# A minibinder against a flavodoxin reductase family protein

The starting design was a helical minibinder of 63 residues, set against a Pseudomonadota protein annotated as flavodoxin reductase (ferredoxin-NADPH reductase) family 1/vanillate O-demethylase oxidoreductase. All structures and binding outcomes described here were computed, and none was tested by experiment.

Target sequence, possibly one domain of the protein: MSILNVKVADVEQVTDVVKHFTLVQENGEPLPHFSGGSHVVVSMNINGRIHRNPYSLMGSTANTDSYHISVRKQENSRGGSVFMHEQVKPGSRLQITYPVNLFAISKMGRRHILIAGGIGITPFMSQIADLNRLGYDYELHYAYRSPENAAFREKLEAMCGDRVHFYVESEGGRLDIPDLLSHQPLGTHVYICGPDPMVKALHINAKELGWPENHVHSEEFTAPPVGDEFKVQLKQSGVELVVPGDMSMLEAMEEAGIDAPFLCRGGACGRCEQQVLECDGVIMHNDHYLSDAEKASGNSIMPCVSRAKCSRLVLDF

Starting binder sequence: NSLRKFFLDQTDKMLEDFRFDPEKNAEAIKAAEKLKEFAEKGLKSEEDEEEAMKMLQEVEGLI

The predicted pose of the binder on its target:
Amino acid sequence: MSILNVKVADVEQVTDVVKHFTLVQENGEPLPHFSGGSHVVVSMNINGRIHRNPYSLMGSTANTDSYHISVRKQENSRGGSVFMHEQVKPGSRLQITYPVNLFAISKMGRRHILIAGGIGITPFMSQIADLNRLGYDYELHYAYRSPENAAFREKLEAMCGDRVHFYVESEGGRLDIPDLLSHQPLGTHVYICGPDPMVKALHINAKELGWPENHVHSEEFTAPPVGDEFKVQLKQSGVELVVPGDMSMLEAMEEAGIDAPFLCRGGACGRCEQQVLECDGVIMHNDHYLSDAEKASGNSIMPCVSRAKCSRLVLDF
Amino acid sequence: NSLRKFFLDQTDKMLEDFRFDPEKNAEAIKAAEKLKEFAEKGLKSEEDEEEAMKMLQEVEGLI
Repeated sequence: MSILNVKVADVEQVTDVVKHFTLVQENGEPLPHFSGGSHVVVSMNINGRIHRNPYSLMGSTANTDSYHISVRKQENSRGGSVFMHEQVKPGSRLQITYPVNLFAISKMGRRHILIAGGIGITPFMSQIADLNRLGYDYELHYAYRSPENAAFREKLEAMCGDRVHFYVESEGGRLDIPDLLSHQPLGTHVYICGPDPMVKALHINAKELGWPENHVHSEEFTAPPVGDEFKVQLKQSGVELVVPGDMSMLEAMEEAGIDAPFLCRGGACGRCEQQVLECDGVIMHNDHYLSDAEKASGNSIMPCVSRAKCSRLVLDF
Repeated sequence: NSLRKFFLDQTDKMLEDFRFDPEKNAEAIKAAEKLKEFAEKGLKSEEDEEEAMKMLQEVEGLI
């Protein structure tokens, strides 16, 4: 996969737990074009091991002299977000992937309803830039816990005007998803990025209300969790490897020189999916791609974010 | 090849979407069709994969 060498031009503390990073290409050239809803994967060298996490691109799609990402600090994690908060400063150098858009605005939509929860606001910042430029009909519904968690509120008010609605949980604000979905004209598309329960609630209510599947869009990235180390056998290649507690299975395969498929590295896209031939224990599924039935079957795993608690895991790879 | 399916799937999705307004999206359709044709021939080297990615970013710039 092609990589970009970037330098951090600026770091801003947006909330107590969210930082915004401005990235520029090291060679001084403009960065590649992208459309609203795109992400990049950031590579981080943490204690001699490379961790790779997806972050949504925010900001203008018309001006790519810089990219903009925001990172929420998660203390109970393998350390990627902590590294970004504590080690990355103006002048720091990073490698990122070219942008990929798995959360695009559909040009078929007559009206676009955007639903953001917490840090899930970030892909919408670039989508709104596109929607405004193209003259599309939209509303943004942004839910967050408390006023001190209001990442980008003033900027969103300036960008959206009367089209943005805020729901502050601590002040009694609650987005009524069934009500919102019930009052939309035909041809409306809905987009959600936020906490897993919120995304699940949207999908359940949209199905019950008869929304076509292709009118309902979601994106949800998960950082690979820490866990116990385990062993993996790759049947077709004959390779055996150990997955350390602080690395994803995908990263361990790559460190071993295995050319494994990937794209988002966040459990969203399904590109990394592998068939499980044998597991003498439990697969710890952390993806947002496989159905509950597929997860229960134990026949597939997403190496980018999922792990096993077992003495023997064999993949058809 | 591992990226060939990705590029074909992406261009199919993009073209389906762009073709709802073919006049407005004419340049994007042309660029996406060019990328699709390139990927259909097979991506047989890292150089091919880099070229396909550059073509994808060109399509992204026309949205």

The binder sat mainly on target loops, using its first and third helices. On helix 1, F6 lay against target V100 and L263, D17 hydrogen-bonded to target S106 and the K107 backbone, and F18 and F20 met target K107 and M108, respectively. On helix 3, M53 and Q57 leaned on target Y98, with Q57 also bonding to the backbone of target P99, while E60 bonded to target S35. Near the chain ends, the backbones of binder S2 and I63 made hydrogen bonds to target R271 and R133, respectively.

Each step mutated the best design so far, called the reference, and was compared with it.

1. S2M/I63T weakened the modelled interaction. Both loop residues kept their backbone hydrogen bonds, and the methionine added contact with target P261 and R271. The smaller, more polar threonine, however, no longer rested against target S35. That loss may have outweighed the added contact, although either mutation could have been responsible.

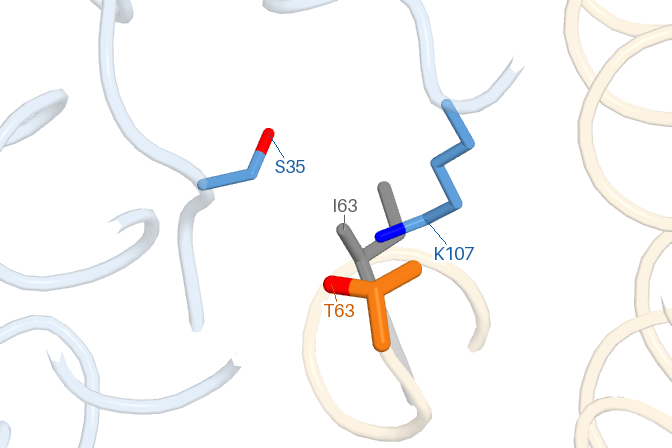
I63T near target S35 and K107, with the old side chain in gray, the new one in orange and target residues in blue. Here and below, any dashes link polar atoms that lie close in one sampled model; the discussion ignores those that don't recur across predictions.

2. K5E/F6M brought a large predicted loss. On helix 1, K5 had only grazed target R271, whereas the glutamate formed a salt bridge with it. Beside it, the methionine kept contact with target L263 but not V100, and binder Q57 lost its bond to the target P99 backbone. A flexible chain probably covered this hydrophobic patch less well than the phenyl ring, and the new charge pair did not rescue the design.

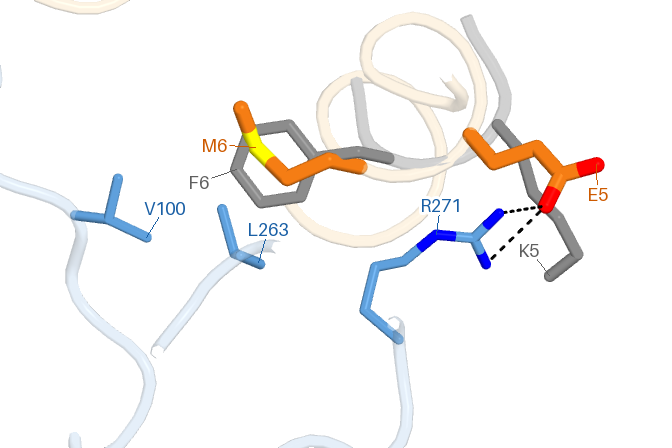
K5E/F6M with target V100, L263 and R271.

3. With E50Y/E60D, the design was less likely to bind, by the model. E50, on helix 3, had scarcely reached target S2, while the tyrosine lay against target S2 and Y98 and hydrogen-bonded to the latter. The aspartate at position 60 still met target F34 and bonded to S35, but lost the bond to that serine's backbone. Its shorter reach was a plausible cause, though the bulkier tyrosine could also have carried a cost.

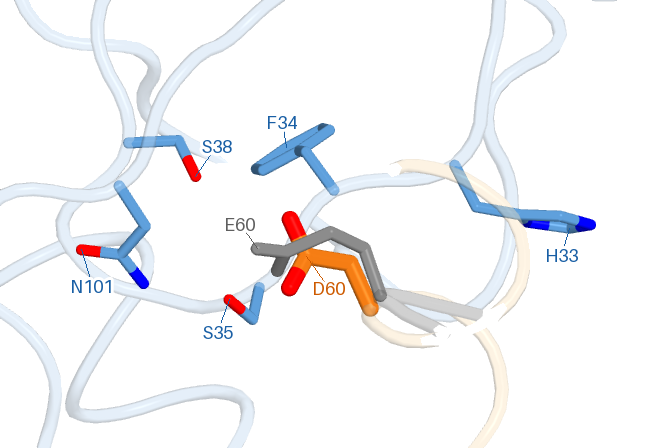
E60D with target H33, F34, S35, S38 and N101.

4. F6E/D17G was expected to reduce affinity sharply. The binder could not be placed reliably on the target, so there were no new contacts to interpret. Chemically, the pair put a charge where F6 had met the nonpolar target V100 and L263, and removed the side chain that had engaged target S106 and K107. Glycine may also have destabilized helix 1.

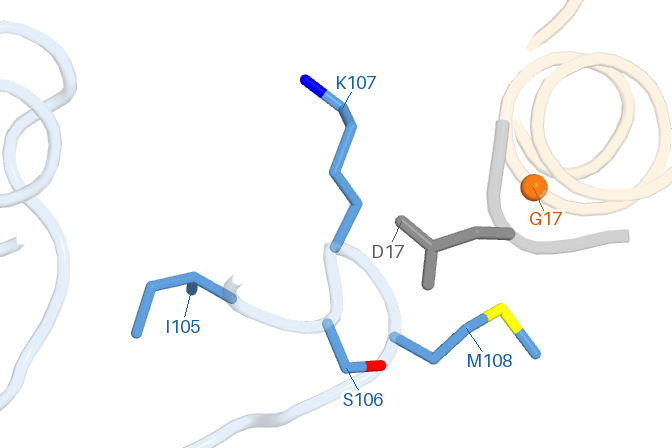
D17G with target I105, S106, K107 and M108.

5. F6W/G61Y made binding far less likely, by the model, and again left the binder's placement uncertain. Tryptophan may have been too large for the site at target V100 and L263. Equally, tyrosine may have crowded helix 3 where G61 had just brushed target H33. The paired mutations left these explanations unresolved.

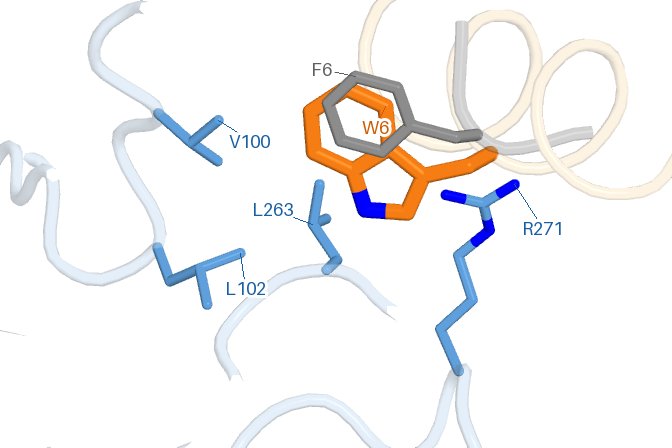
F6W with target V100, L102, L263 and R271.

6. R4K/F20V gave a predicted gain and became the reference. Neither arginine nor lysine at position 4 of helix 1 made lasting contact with the target. Valine preserved the contact that F20 had made with target M108, and binder E16 now reached that methionine too. The smaller hydrophobic side chain may have let the helix settle more comfortably, but its effect was not separated from that of R4K.

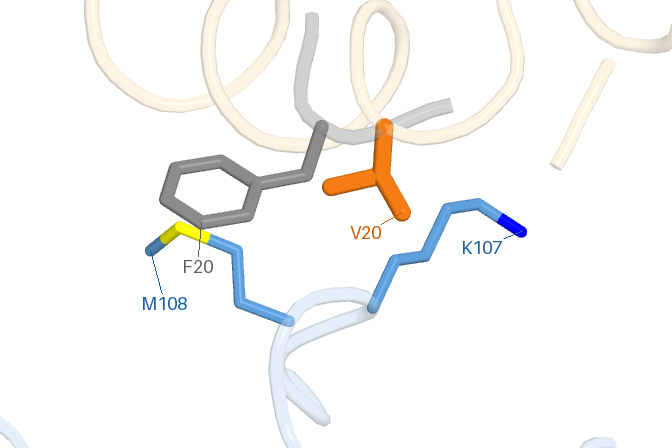
F20V with target K107 and M108.

7. The modelled interaction became weaker with N25S/E46K. E46 had only skimmed target M1, and the lysine found a salt bridge with target D259. On helix 2, the serine gave up the faint contact of N25 with target K107. Elsewhere, binder S2 lost its bond to target R271, binder F18 left target K107, and binder I63 left target S35. These scattered losses suggested a shift in seating that cost more than the salt bridge supplied.

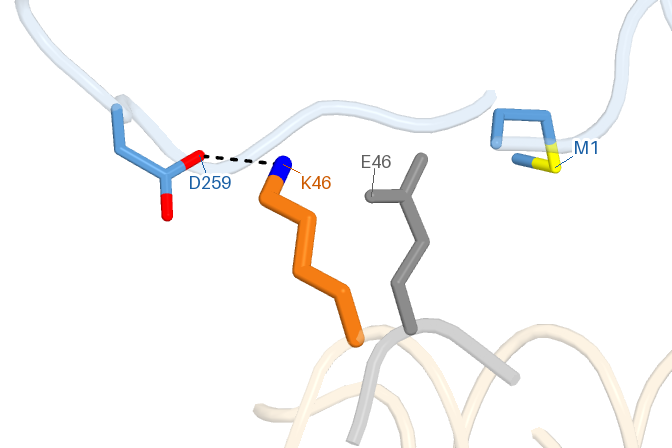
E46K with target M1 and D259.

8. Q57N was expected to enhance affinity and was carried forward with R4K/F20V. Shorter by one methylene, this helix 3 side chain gave up contact with target Y98 but stayed against P32 and P99. It kept the hydrogen bond to the target P99 backbone and added one to the backbone of target H33. The gain belonged to this mutation alone and came even though binder S2 lost its bond to target R271. The shorter amide appeared better placed to bridge the two target loops.

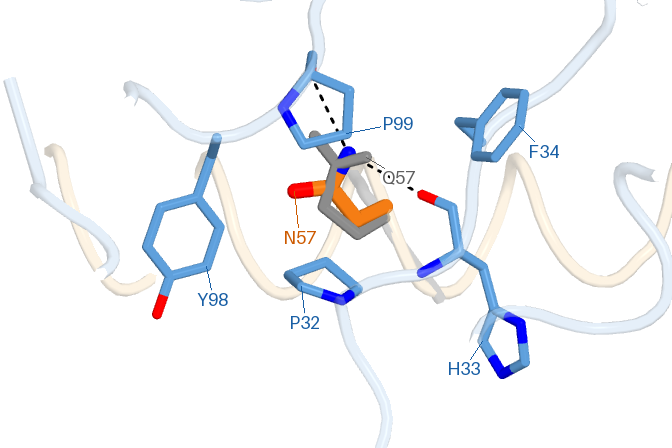
Q57N with target P32, H33, F34, Y98 and P99.

9. A large predicted loss followed V20Y/N57M. Tyrosine made only glancing contact with target K107 and M108, whereas valine had rested on M108. Methionine lay against target P32, Y98 and P99 but could not replace the asparagine's hydrogen bonds to the target backbone. Binder E50, M53 and K54 also lost contact with target S2, V100 and Y98, respectively. Both bulk at position 20 and lost polarity at position 57 could have contributed.

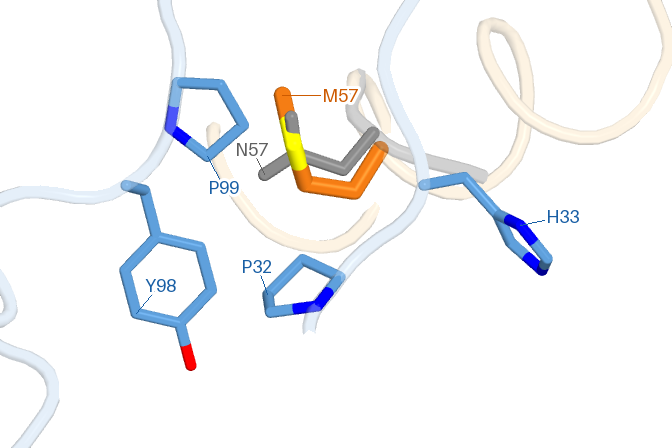
N57M with target P32, H33, Y98 and P99.

10. M14R/E50D strengthened the modelled interaction, and both mutations joined the reference. M14, on helix 1, had made no persistent contact, but the long, polar arginine reached target S35 and hydrogen-bonded to it. On helix 3, aspartate retained the contact and hydrogen bond that E50 by then made with target S2, and added a bond to its backbone. Binder E60 also settled against target S35. Each mutation supplied a polar contact, so neither could take sole credit.

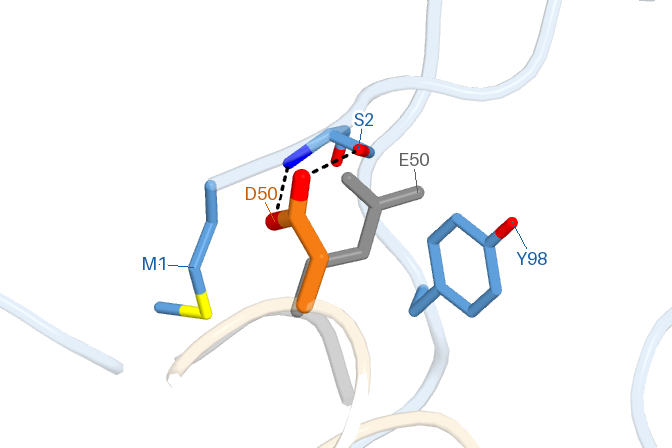
E50D with target M1, S2 and Y98.

11. F6L/R14K was expected to reduce affinity. Leucine touched target L263 and R271 but, like methionine earlier, missed V100. Lysine kept the positive charge at position 14 without keeping the bond to target S35, suggesting that the bond depended on arginine's reach and guanidinium group. Binder E60 traded its close fit against target S35 for a bond to that residue's backbone, while binder S2 and K54 lost their links to target R271 and Y98.

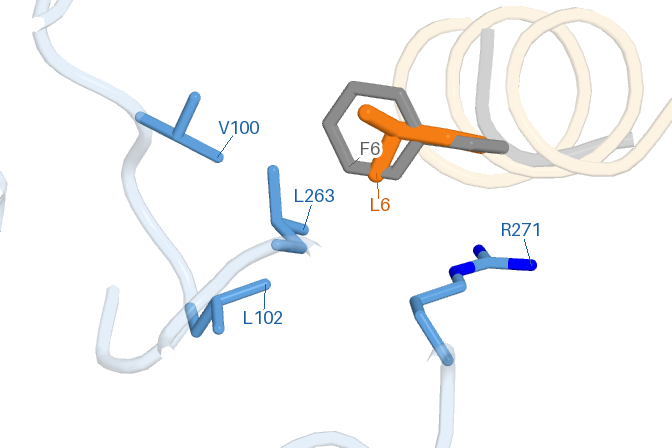
F6L with target V100, L102, L263 and R271.

12. N57S left predicted binding about the same, and the reference kept its asparagine. Serine held on to the hydrogen bond with the target H33 backbone but lost the contacts with target P32 and P99, and binder M53 parted from target V100. That so much could go at so little cost pointed to the H33 bond, shared by asparagine and serine but absent with glutamine and methionine, as the valuable feature here.

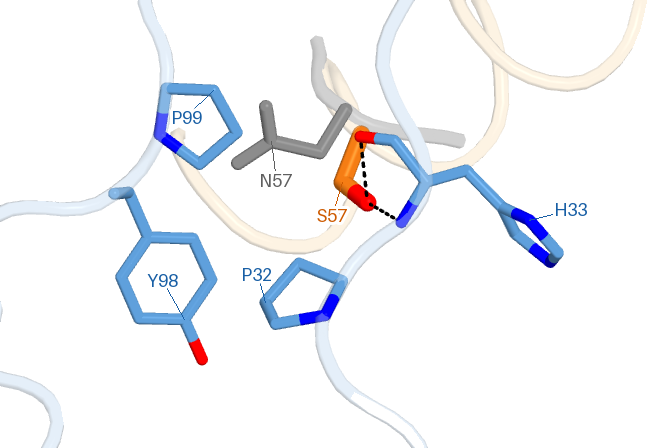
N57S with target P32, H33, Y98 and P99.

13. D17A/K54E made the modelled interaction much weaker. Alanine still touched target K107 but had no carboxylate to bond to its backbone. Along helix 1, R14, E16 and F18 lost their hold on target S35, M108 and K107, respectively. On helix 3, the glutamate kept the lysine's contact with target Y98 and added a hydrogen bond. The pattern suggested that D17 anchored helix 1, although harm from the charge reversal could not be excluded.

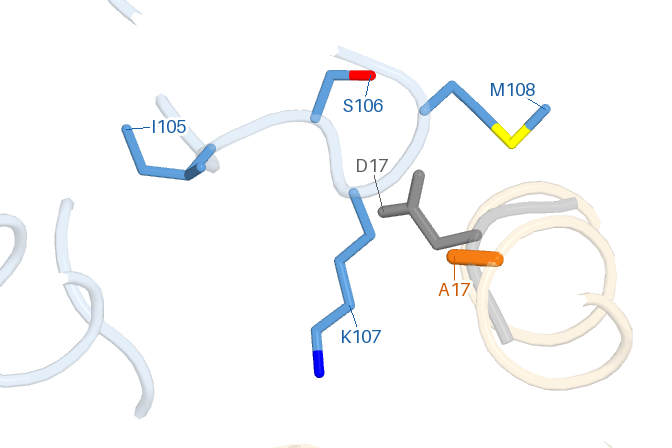
D17A with target I105, S106, K107 and M108.

14. Q10E/V20L left the design far less likely to bind, by the model. Q10 had lightly touched target N101 and L102, and the glutamate brushed only N101. Leucine reached target K107 as well as M108, while binder F18 lost contact with K107. At target S35, binder R14 lost its hydrogen bond, and binder E60 exchanged close contact for a bond to the backbone. The larger leucine or an unpaired charge at position 10 may have disturbed helix 1, but the contacts did not clearly explain so large a loss.

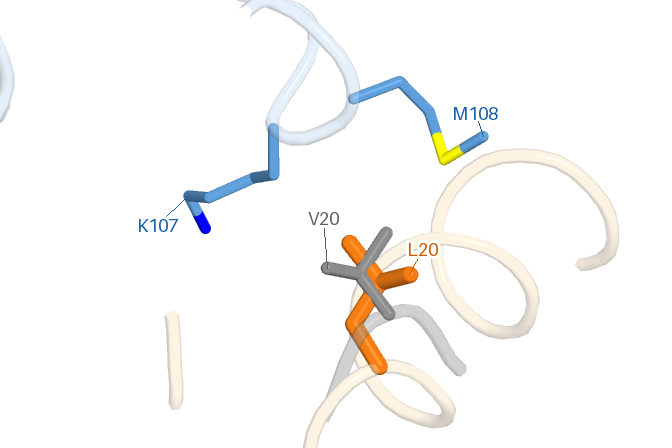
V20L with target K107 and M108.

The best design was the reference established in step 10, carrying R4K/M14R/F20V/E50D/Q57N. It showed a large predicted gain over the start, and its interface was modelled with confidence.

Final binder sequence: NSLKKFFLDQTDKRLEDFRVDPEKNAEAIKAAEKLKEFAEKGLKSEEDEDEAMKMLNEVEGLI

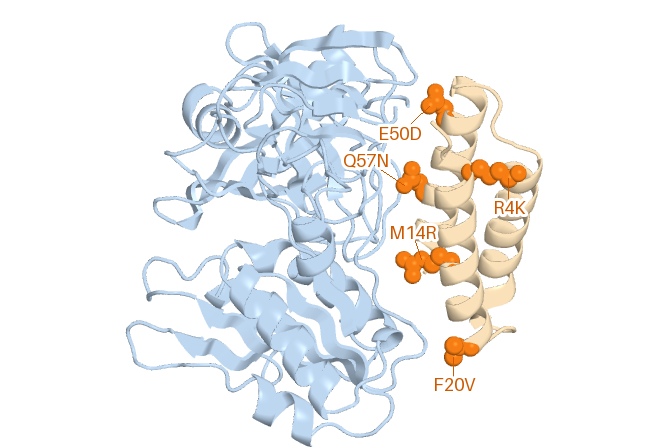
The whole final complex, with the target in pale blue, the binder in pale orange and side chains that differ from the start as orange spheres.

Against this target, the predictions favored a binder that combined small hydrophobic contacts with hydrogen bonds to loop backbones. On helix 1, they favored phenylalanine at position 6 across target V100 and L263, arginine at 14 reaching target S35, aspartate at 17 bonding to the target K107 backbone, and a compact valine at 20 against target M108. On helix 3, they favored aspartate at 50 beside target S2, a short polar residue at 57 (asparagine or serine) bonding to the target H33 backbone, and glutamate at 60 beside target F34 and S35. Only the preference at 57 rested on single mutations, and the others were inferred from pairs.

The changes to avoid, by the same predictions, were replacing binder F6, stripping the carboxylate from position 17, enlarging position 20 and putting a long nonpolar side chain at 57. New salt bridges brought no net predicted benefit when established contacts were lost alongside them.